A tryptophan on a β-strand is the most distinctive residue of the site considered here, which belongs to a PD-(D/E)XK nuclease family protein from Pseudomonadota. The binder is a 68-residue miniprotein. All structures and outcomes are computed, so each statement about binding rests on a prediction for the modelled interface and not on a measurement.

The target sequence, possibly one domain of the protein, is: PAAALDFAALRALLVEHGYPDVALESGTLAGFFKGFIDMIVEHDGRFWIVDWKSNHLGATPNAYGPAALDAAMADHAYHLQALLYTVALHRYLRVRLPGYDYDSHMAGYLYLFVRGVRPGWSSGGRPSCVHARRPSRELVEALDALMRKERA

The starting design is: MEKVIYEAEIKFNGVKLEIKLYKAPSYERLLEAIAAFITLVANSKAKRSKLRAYFSDGSIVEISLIRE

Predicted complex (target, then binder):
């Protein structure tokens, strides 16, 4: 089928590019494909996908530090959601932005865990509760191709 | 929660902030845009910065910063 997604290929691609493997439930994945990017931010000629998460990860700053956020992203498959949103934005900008170039215009995604927004909470010189990553062009293009599957 | 296009200006400590609202963003959307601004822009040393947040409901929040 033209819209079918090969889950095994998807999972392999993520792992190959340094992302956690994904524990998939069919309803969860279908929700990702039907979801809308909540907020797109344009700044310095670059575009960010910004998403707000209300997860309660703990009552201390360490609960929202980099390692804890990496674990939460993996635990809830938010990295997959973020990658799919990145493909969607990539497709949109390719059509709508004159002179679009991934390396120049795609800033990546920023997941903000709002329950960790507290005065004085920081980790390693950056704000706690912020998970930001820019997927490689190679990964986004490979995901795009996988999701488009040609029927020759 | 509907908003008309608003323009607001805030000055303090040699910094000017200008906030523009388009297509009636909700209070929640405004707060989300401000948070993104703080995350992405507030630590910048640039004399001029602009952030534009586009929401799925079609509303837009624009925040500009000018340092003196």
């Amino acid at each position: 089928p033209a819209a079918a997604l090969d889950f095994a290929a998807l999972r392999a691609l993520l792992v190959e590019h340094g992302y956690p493997d994904v524990a998939l439930e069919s309803g969860t994945l279908a929700g990702f494909f039907k979801g809308f990017i909540d907020m797109i931010v344009e700044h310095d000629g670059r575009f960010w996908i910004v998403d707000w998460k209300s997860n309660h990860l703990g009552a201390t700053p360490n609960a929202y530090g980099p390692a804890a956020l990496d674990a939460a992203m993996a635990d809830h498959a938010y990295h997959l959601q973020a990658l799919l949103y990145t493909v969607a934005l990539h497709r949109y900008l390719r059509v709508r932005l004159p002179g679009y170039d991934y390396d120049s215009h795609m800033a990546g995604y920023l997941y903000l865990f709002v329950r960790g927004v507290r005065p004085g909470w920081s980790s390693g010189g950056r704000p706690s509760c912020v998970h930001a990553r820019r997927p490689s062009r190679e990964l986004v293009e490979a995901l795009d191709a996988l999701m488009r599957k040609e029927r020759a | 929660m509907e908003k008309v296009i608003y323009e607001a200006e805030i000055k303090f400590n040699g910094v000017k902030l200008e906030i523009k609202l388009y297509k009636a963003p909700s209070y929640e959307r405004l707060l989300e845009a401000i948070a993104a601004f703080i995350t992405l822009v507030a630590n910048s040393k640039a004399k001029r910065s602009k952030l534009r947040a586009y929401f799925s409901d079609g509303s837009i929040v624009e925040i500009s910063l000018i340092r003196e």

The binder's third strand pairs with the target's edge, its Arg52, Tyr54 and Ser56 making backbone hydrogen bonds to the target's Glu42, Ile40 and Asp38. Its first helix lies against the target's Trp52, Trp48 and Leu110, and sends Arg29 into a salt bridge with Asp38. Each step mutates the best design so far, called the reference, and is compared with it.

The first step combines A35F and A53V, and the design ranks higher. On the helix, Ala35 touches only the target's Trp52, whereas phenylalanine also reaches Leu112 and Val117. On the strand, valine keeps alanine's contact with the target's Met39 and adds Val41. Both mutations plausibly bury more nonpolar surface, though their shares cannot be separated. The pair is carried forward.

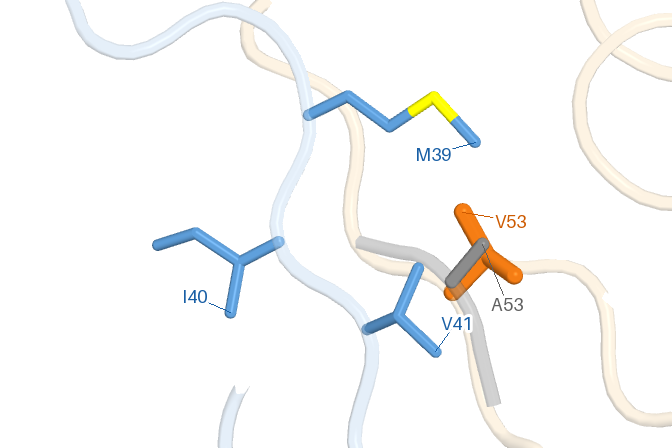
A53V beside the target's Met39, Ile40 and Val41, with the old side chain gray, the new one orange and target residues blue. Dashes in these pictures mark polar contacts in a single prediction; the description keeps to bonds found in a majority of the models.

With L51A, the binder is predicted to bind more tightly. This strand position trades a contact with the target's Val41 for one with His43, and the binder's Phe35 now reaches Cys129. The smaller side chain may let the two proteins settle together more closely. This design becomes the reference.

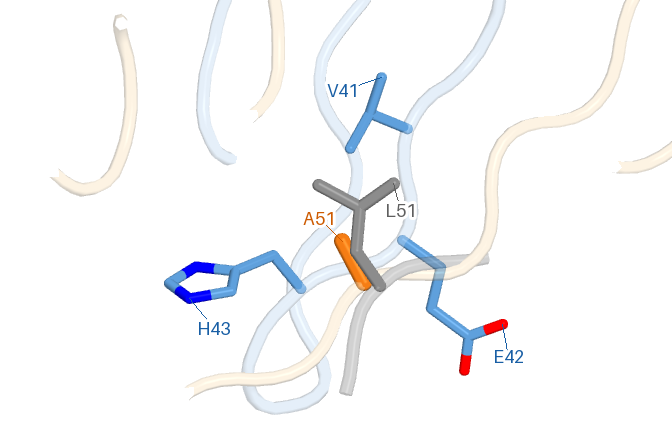
L51A with the target's Val41, Glu42 and His43.

K50R leaves the ranking about where it is. Either basic side chain at this strand position only grazes the target's Glu42, His43 and Asp44, so the exchange probably matters little. Phe35 loses its contact with Cys129 at no evident cost, and Lys50 stays.

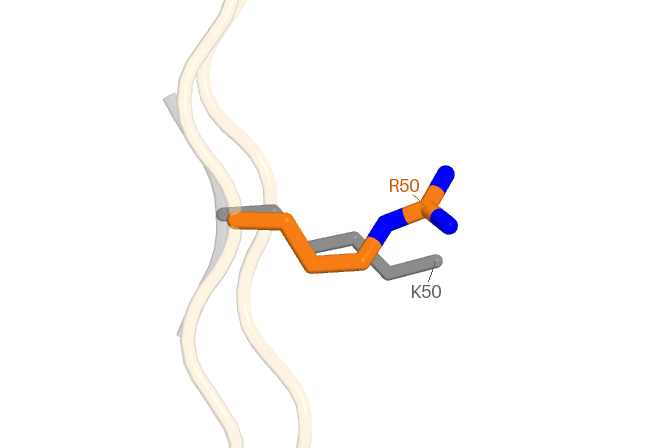
K50R, with no target residue near enough to be drawn.

Together, F35E and L40M rank far lower. Glutamate retains the target's Trp52 but gives up Leu112, Val117 and Cys129, while methionine, further along the helix, meets Val41 and Trp48 as leucine does. The binder's Ser49 and Ser56 also lose hydrogen bonds. Placing a charge in a nonpolar patch is the likelier cause, although the methionine may contribute. Neither mutation is kept.

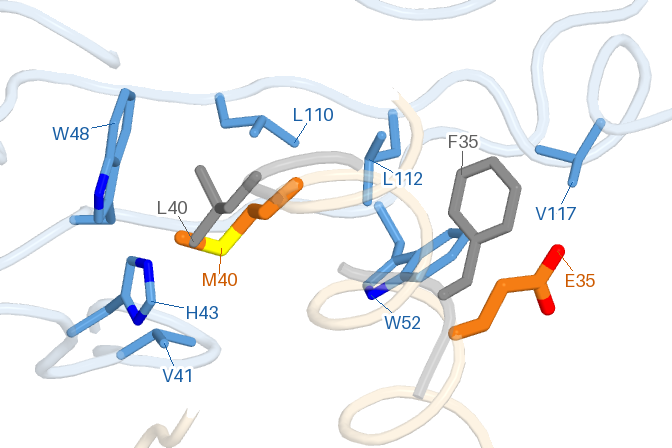
F35E and L40M among the target's Val41, Trp48, Trp52, Leu110, Leu112 and Val117.

S49E moves the design up the ranking. Like serine, glutamate at this strand position hydrogen-bonds to the target's His43, and a carboxylate may be the better partner for the imidazole ring. Any such benefit apparently outweighs the like charge of the target's Asp44 nearby. Glu49 joins the reference.

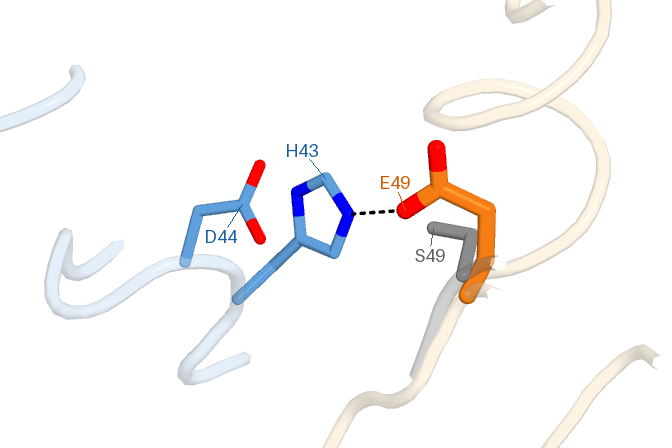
S49E next to the target's His43 and Asp44.

For E32T, predicted binding is essentially unchanged. Threonine removes a negative charge from the helix near the target's Asp38, keeps the contact with Trp52 and adds Met39, while the binder's Phe55 comes against Asp38. These changes look favorable but bring no clear gain, and the reference keeps Glu32.

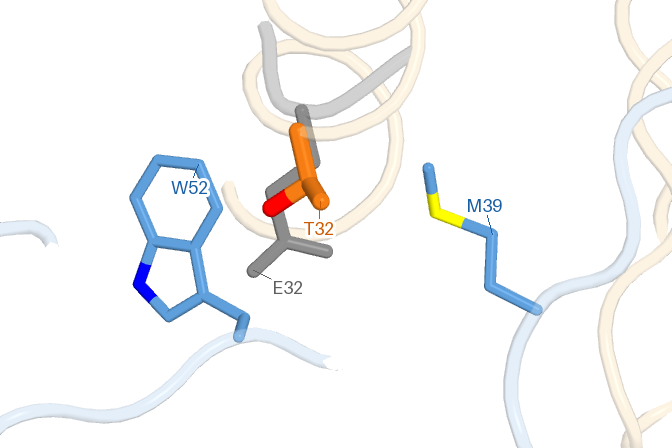
E32T with the target's Met39 and Trp52.

The charge reversal E49K is predicted to bind more weakly. Lysine makes no lasting contact, so the hydrogen bond from this position to the target's His43 disappears, as does Ala51's contact with that histidine. A new backbone hydrogen bond from the binder's Arg48 to His43 does not appear to compensate. Pairing with the histidine seems to matter more than complementing Asp44, and glutamate is retained.

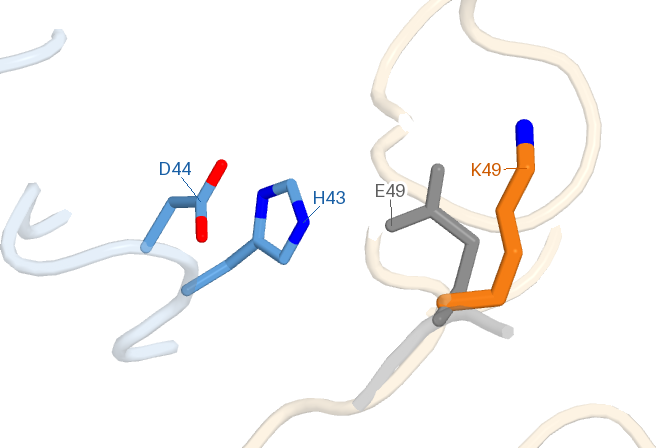
E49K near the target's His43 and Asp44.

R52Y ranks level with the reference and is not adopted. The binder's residue 52 holds the target's Glu42 through a hydrogen bond between backbones, which tyrosine makes just as arginine does. This probably explains why so different a side chain is tolerated.

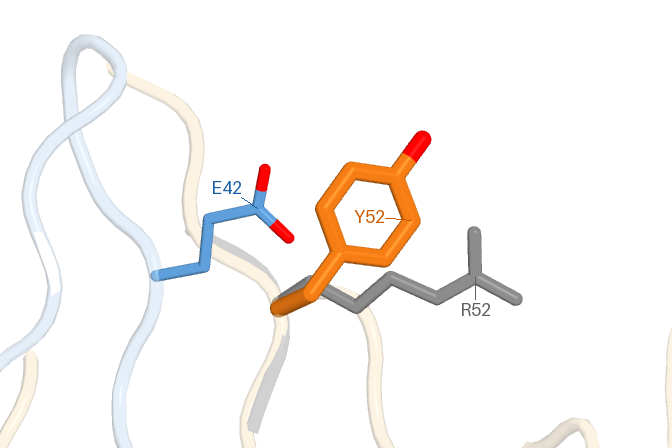
R52Y opposite the target's Glu42.

After V53K, the design ranks far lower and is discarded. Valine rests against the target's Met39 and Val41, but the lysine variant cannot be placed reliably on the target, so its contacts are unknown. A long, charged side chain presumably cannot be accommodated in this nonpolar space beside the paired strands.

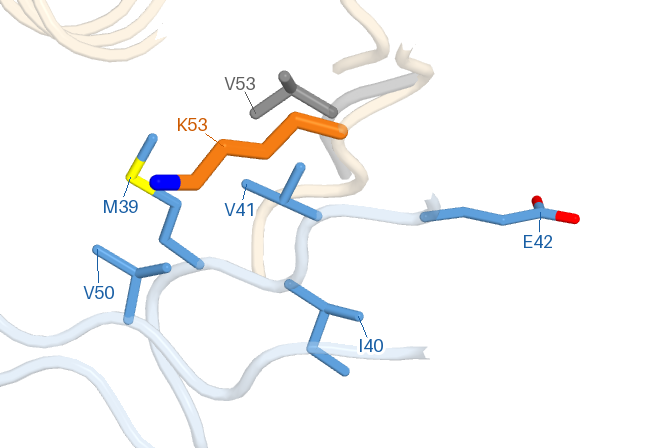
V53K, laid onto the earlier design's pose, with the target's Met39, Ile40, Val41, Glu42 and Val50.

F35Y makes no appreciable difference to the ranking. Tyrosine covers the target's Trp52, Leu112 and Val117 as phenylalanine does, missing only Cys129. The aromatic ring seems to be what counts, and the hydroxyl offers no evident advantage, so Phe35 remains.

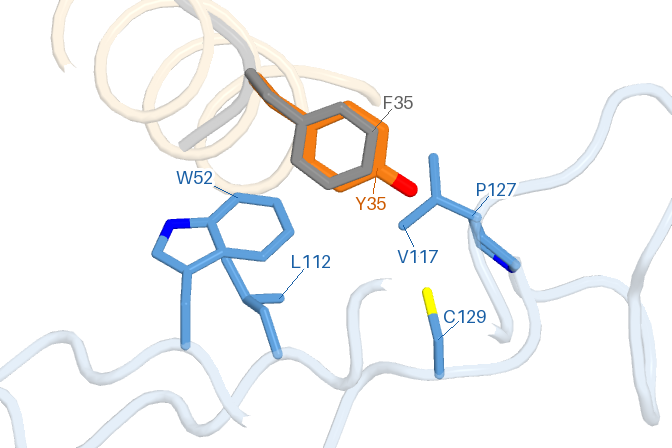
F35Y amid the target's Trp52, Leu112, Val117, Pro127 and Cys129.

L40F is predicted to bind much more weakly. Phenylalanine keeps leucine's contacts with the target's Val41, Trp48 and Leu110 and even adds Val50. Around it, however, the binder's Thr39 loses Val130, its Val41 loses His43, and its Ser56 fits less closely against Asp38. The ring may be too bulky, wedging the helix away from the target. Leucine stays.

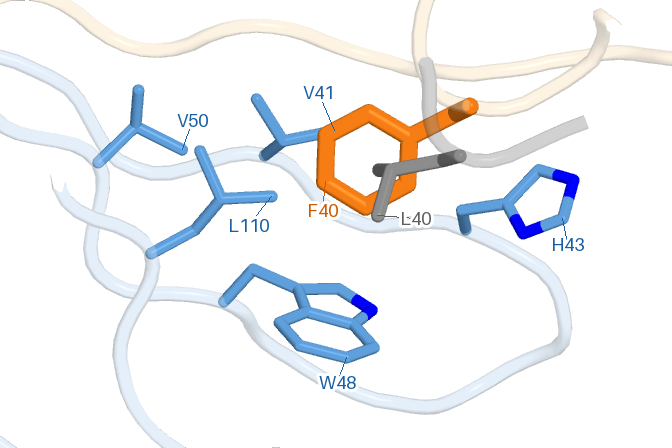
L40F with the target's Val41, His43, Trp48, Val50 and Leu110.

The ranking holds steady with R52K, which is not carried forward. Lysine preserves the backbone hydrogen bond to the target's Glu42, consistent with a position that acts mainly through its main chain.

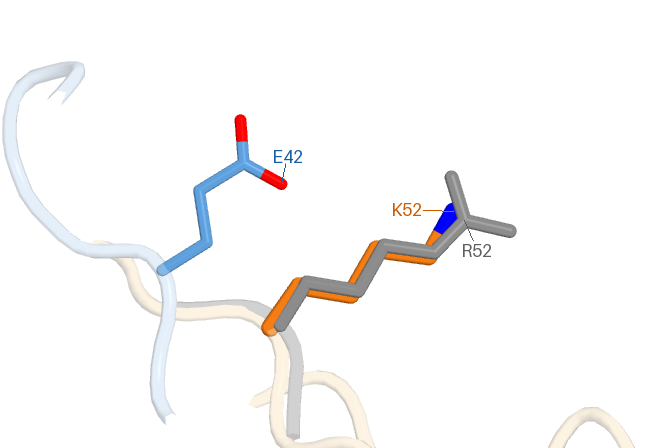
R52K opposite the target's Glu42.

Made together, V41A and R52D rank lower. Shortening the binder's Val41 removes its contact with the target's His43, although the binder's Phe37 now touches that residue. Aspartate keeps the backbone bond to Glu42 but sets one negative charge beside another. Either lost packing or repulsion could be responsible, and both mutations are dropped.

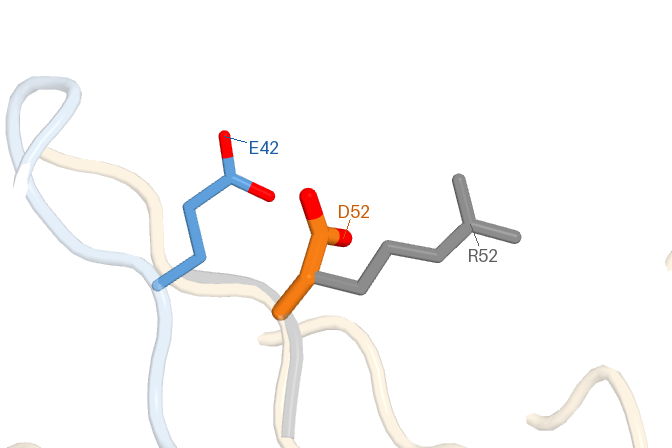
R52D beside the target's Glu42.

The pair E49R and S56G falls far below the reference. Arginine merely brushes the target's His43, where glutamate forms a hydrogen bond. In the loop after the strand, glycine keeps the backbone bond to the target's Asp38 but loses serine's additional hydrogen bond and packing there. Both ends of the strand are probably loosened, in unknown proportions, and the reference stands.

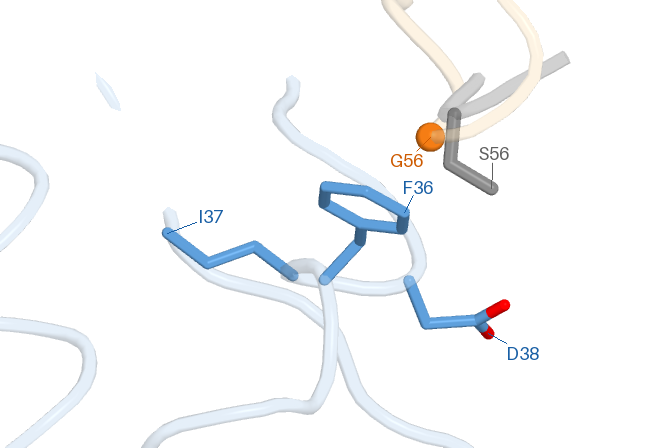
S56G with the target's Phe36, Ile37 and Asp38.

E32K is predicted to bind more tightly. Lysine still lies against the target's Trp52, the like-charge pairing with Asp38 is gone, and the binder's Phe55 gains a contact with Asp38. Threonine does these things too without improving the rank, so the contacts alone do not explain the gain. A positive charge near the acidic Asp38 may supply the difference, though no salt bridge from the lysine is seen. This variant is the new reference.

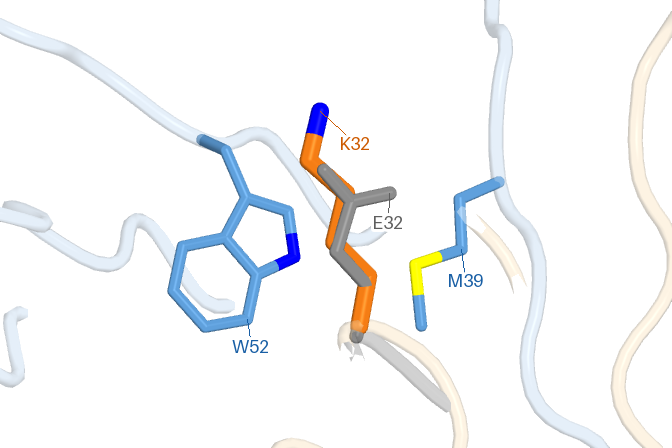
E32K alongside the target's Met39 and Trp52.

Combining F35N with E49H lowers the rank. Asparagine touches only the target's Trp52, leaving Leu112, Val117 and Cys129 uncovered. Histidine maintains the hydrogen bond to His43 and avoids the like charge near Asp44. Loss of the aromatic ring at position 35 is the more obvious suspect, but the effect of histidine alone is untested. Neither is retained.

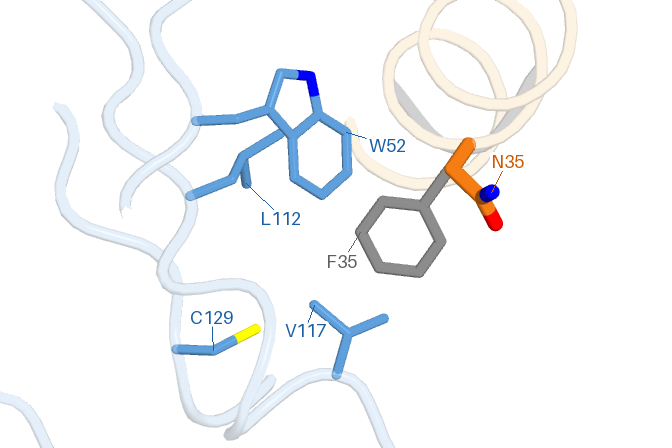
F35N with the target's Trp52, Leu112, Val117 and Cys129.

Y54F with F55H gives weaker predicted binding. On the strand, Phe54 preserves the backbone bond and packing with the target's Ile40 but has no hydroxyl to bond with Glu42. His55 keeps the contact with Met39 and loses that with Asp38. Either loss might account for the decline, so Tyr54 and Phe55 stay.

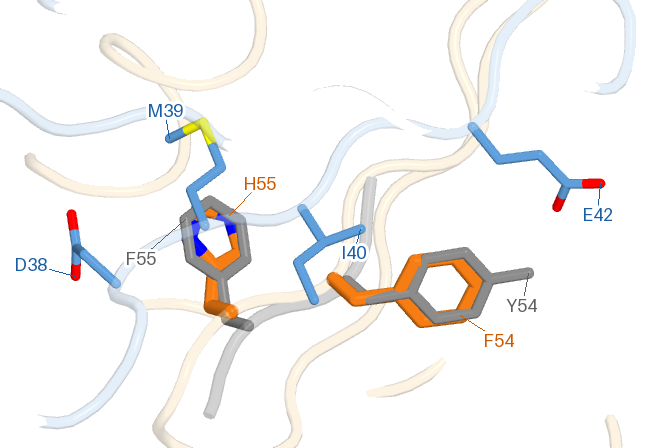
Y54F and F55H along the target's Asp38, Met39, Ile40 and Glu42.

E2S and E49D together rank about the same as the reference, which is kept. The binder's residue 2, in a loop, makes no persistent contact in either form. Aspartate hydrogen-bonds to the target's His43 and also rests against it, while remaining near Asp44. This suggests that either acidic side chain can serve at position 49.

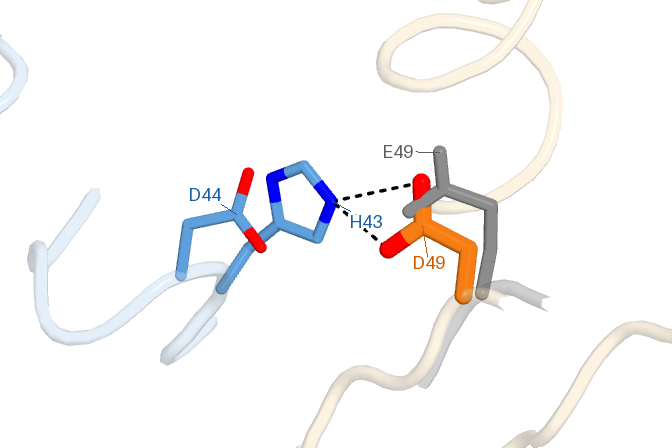
E49D by the target's His43 and Asp44.

The best design overall carries E32K, A35F, S49E, L51A and A53V. It ranks far higher than the starting design, and its interface is predicted with confidence.

Its sequence is: MEKVIYEAEIKFNGVKLEIKLYKAPSYERLLKAIFAFITLVANSKAKREKARVYFSDGSIVEISLIRE

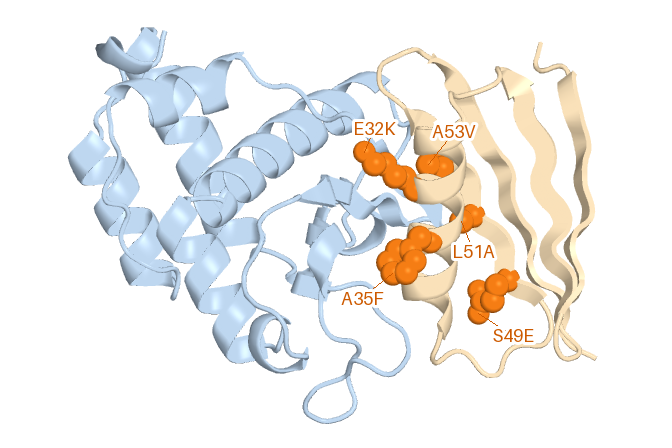
The final complex, with the target pale blue, the binder pale orange and the side chains that differ from the start as orange spheres.

The predictions favor a binder that pairs a strand with the target's edge from Asp38 to Glu42 and covers the adjoining nonpolar face with a helix. On the helix, they favor an aromatic ring at position 35 against the target's Trp52, Leu112 and Val117, leucine at 40 against Trp48 and Leu110, and lysine at 32 near Arg29's salt bridge with Asp38. On the strand, they favor valine at 53 against Met39 and Val41, a small residue at 51, and an acid at 49 to bond with His43. Position 52 accepts arginine, lysine or tyrosine, and position 50 either lysine or arginine. The binder's Val41, Tyr54, Phe55 and Ser56 seem worth preserving, although each is changed only as part of a pair.

The clearest things to avoid are lysine at 53 or 49 and phenylalanine at 40. With less certainty, the predictions also argue against replacing the ring at 35 with a small polar or acidic side chain, and against an acid at 52 facing the target's Glu42.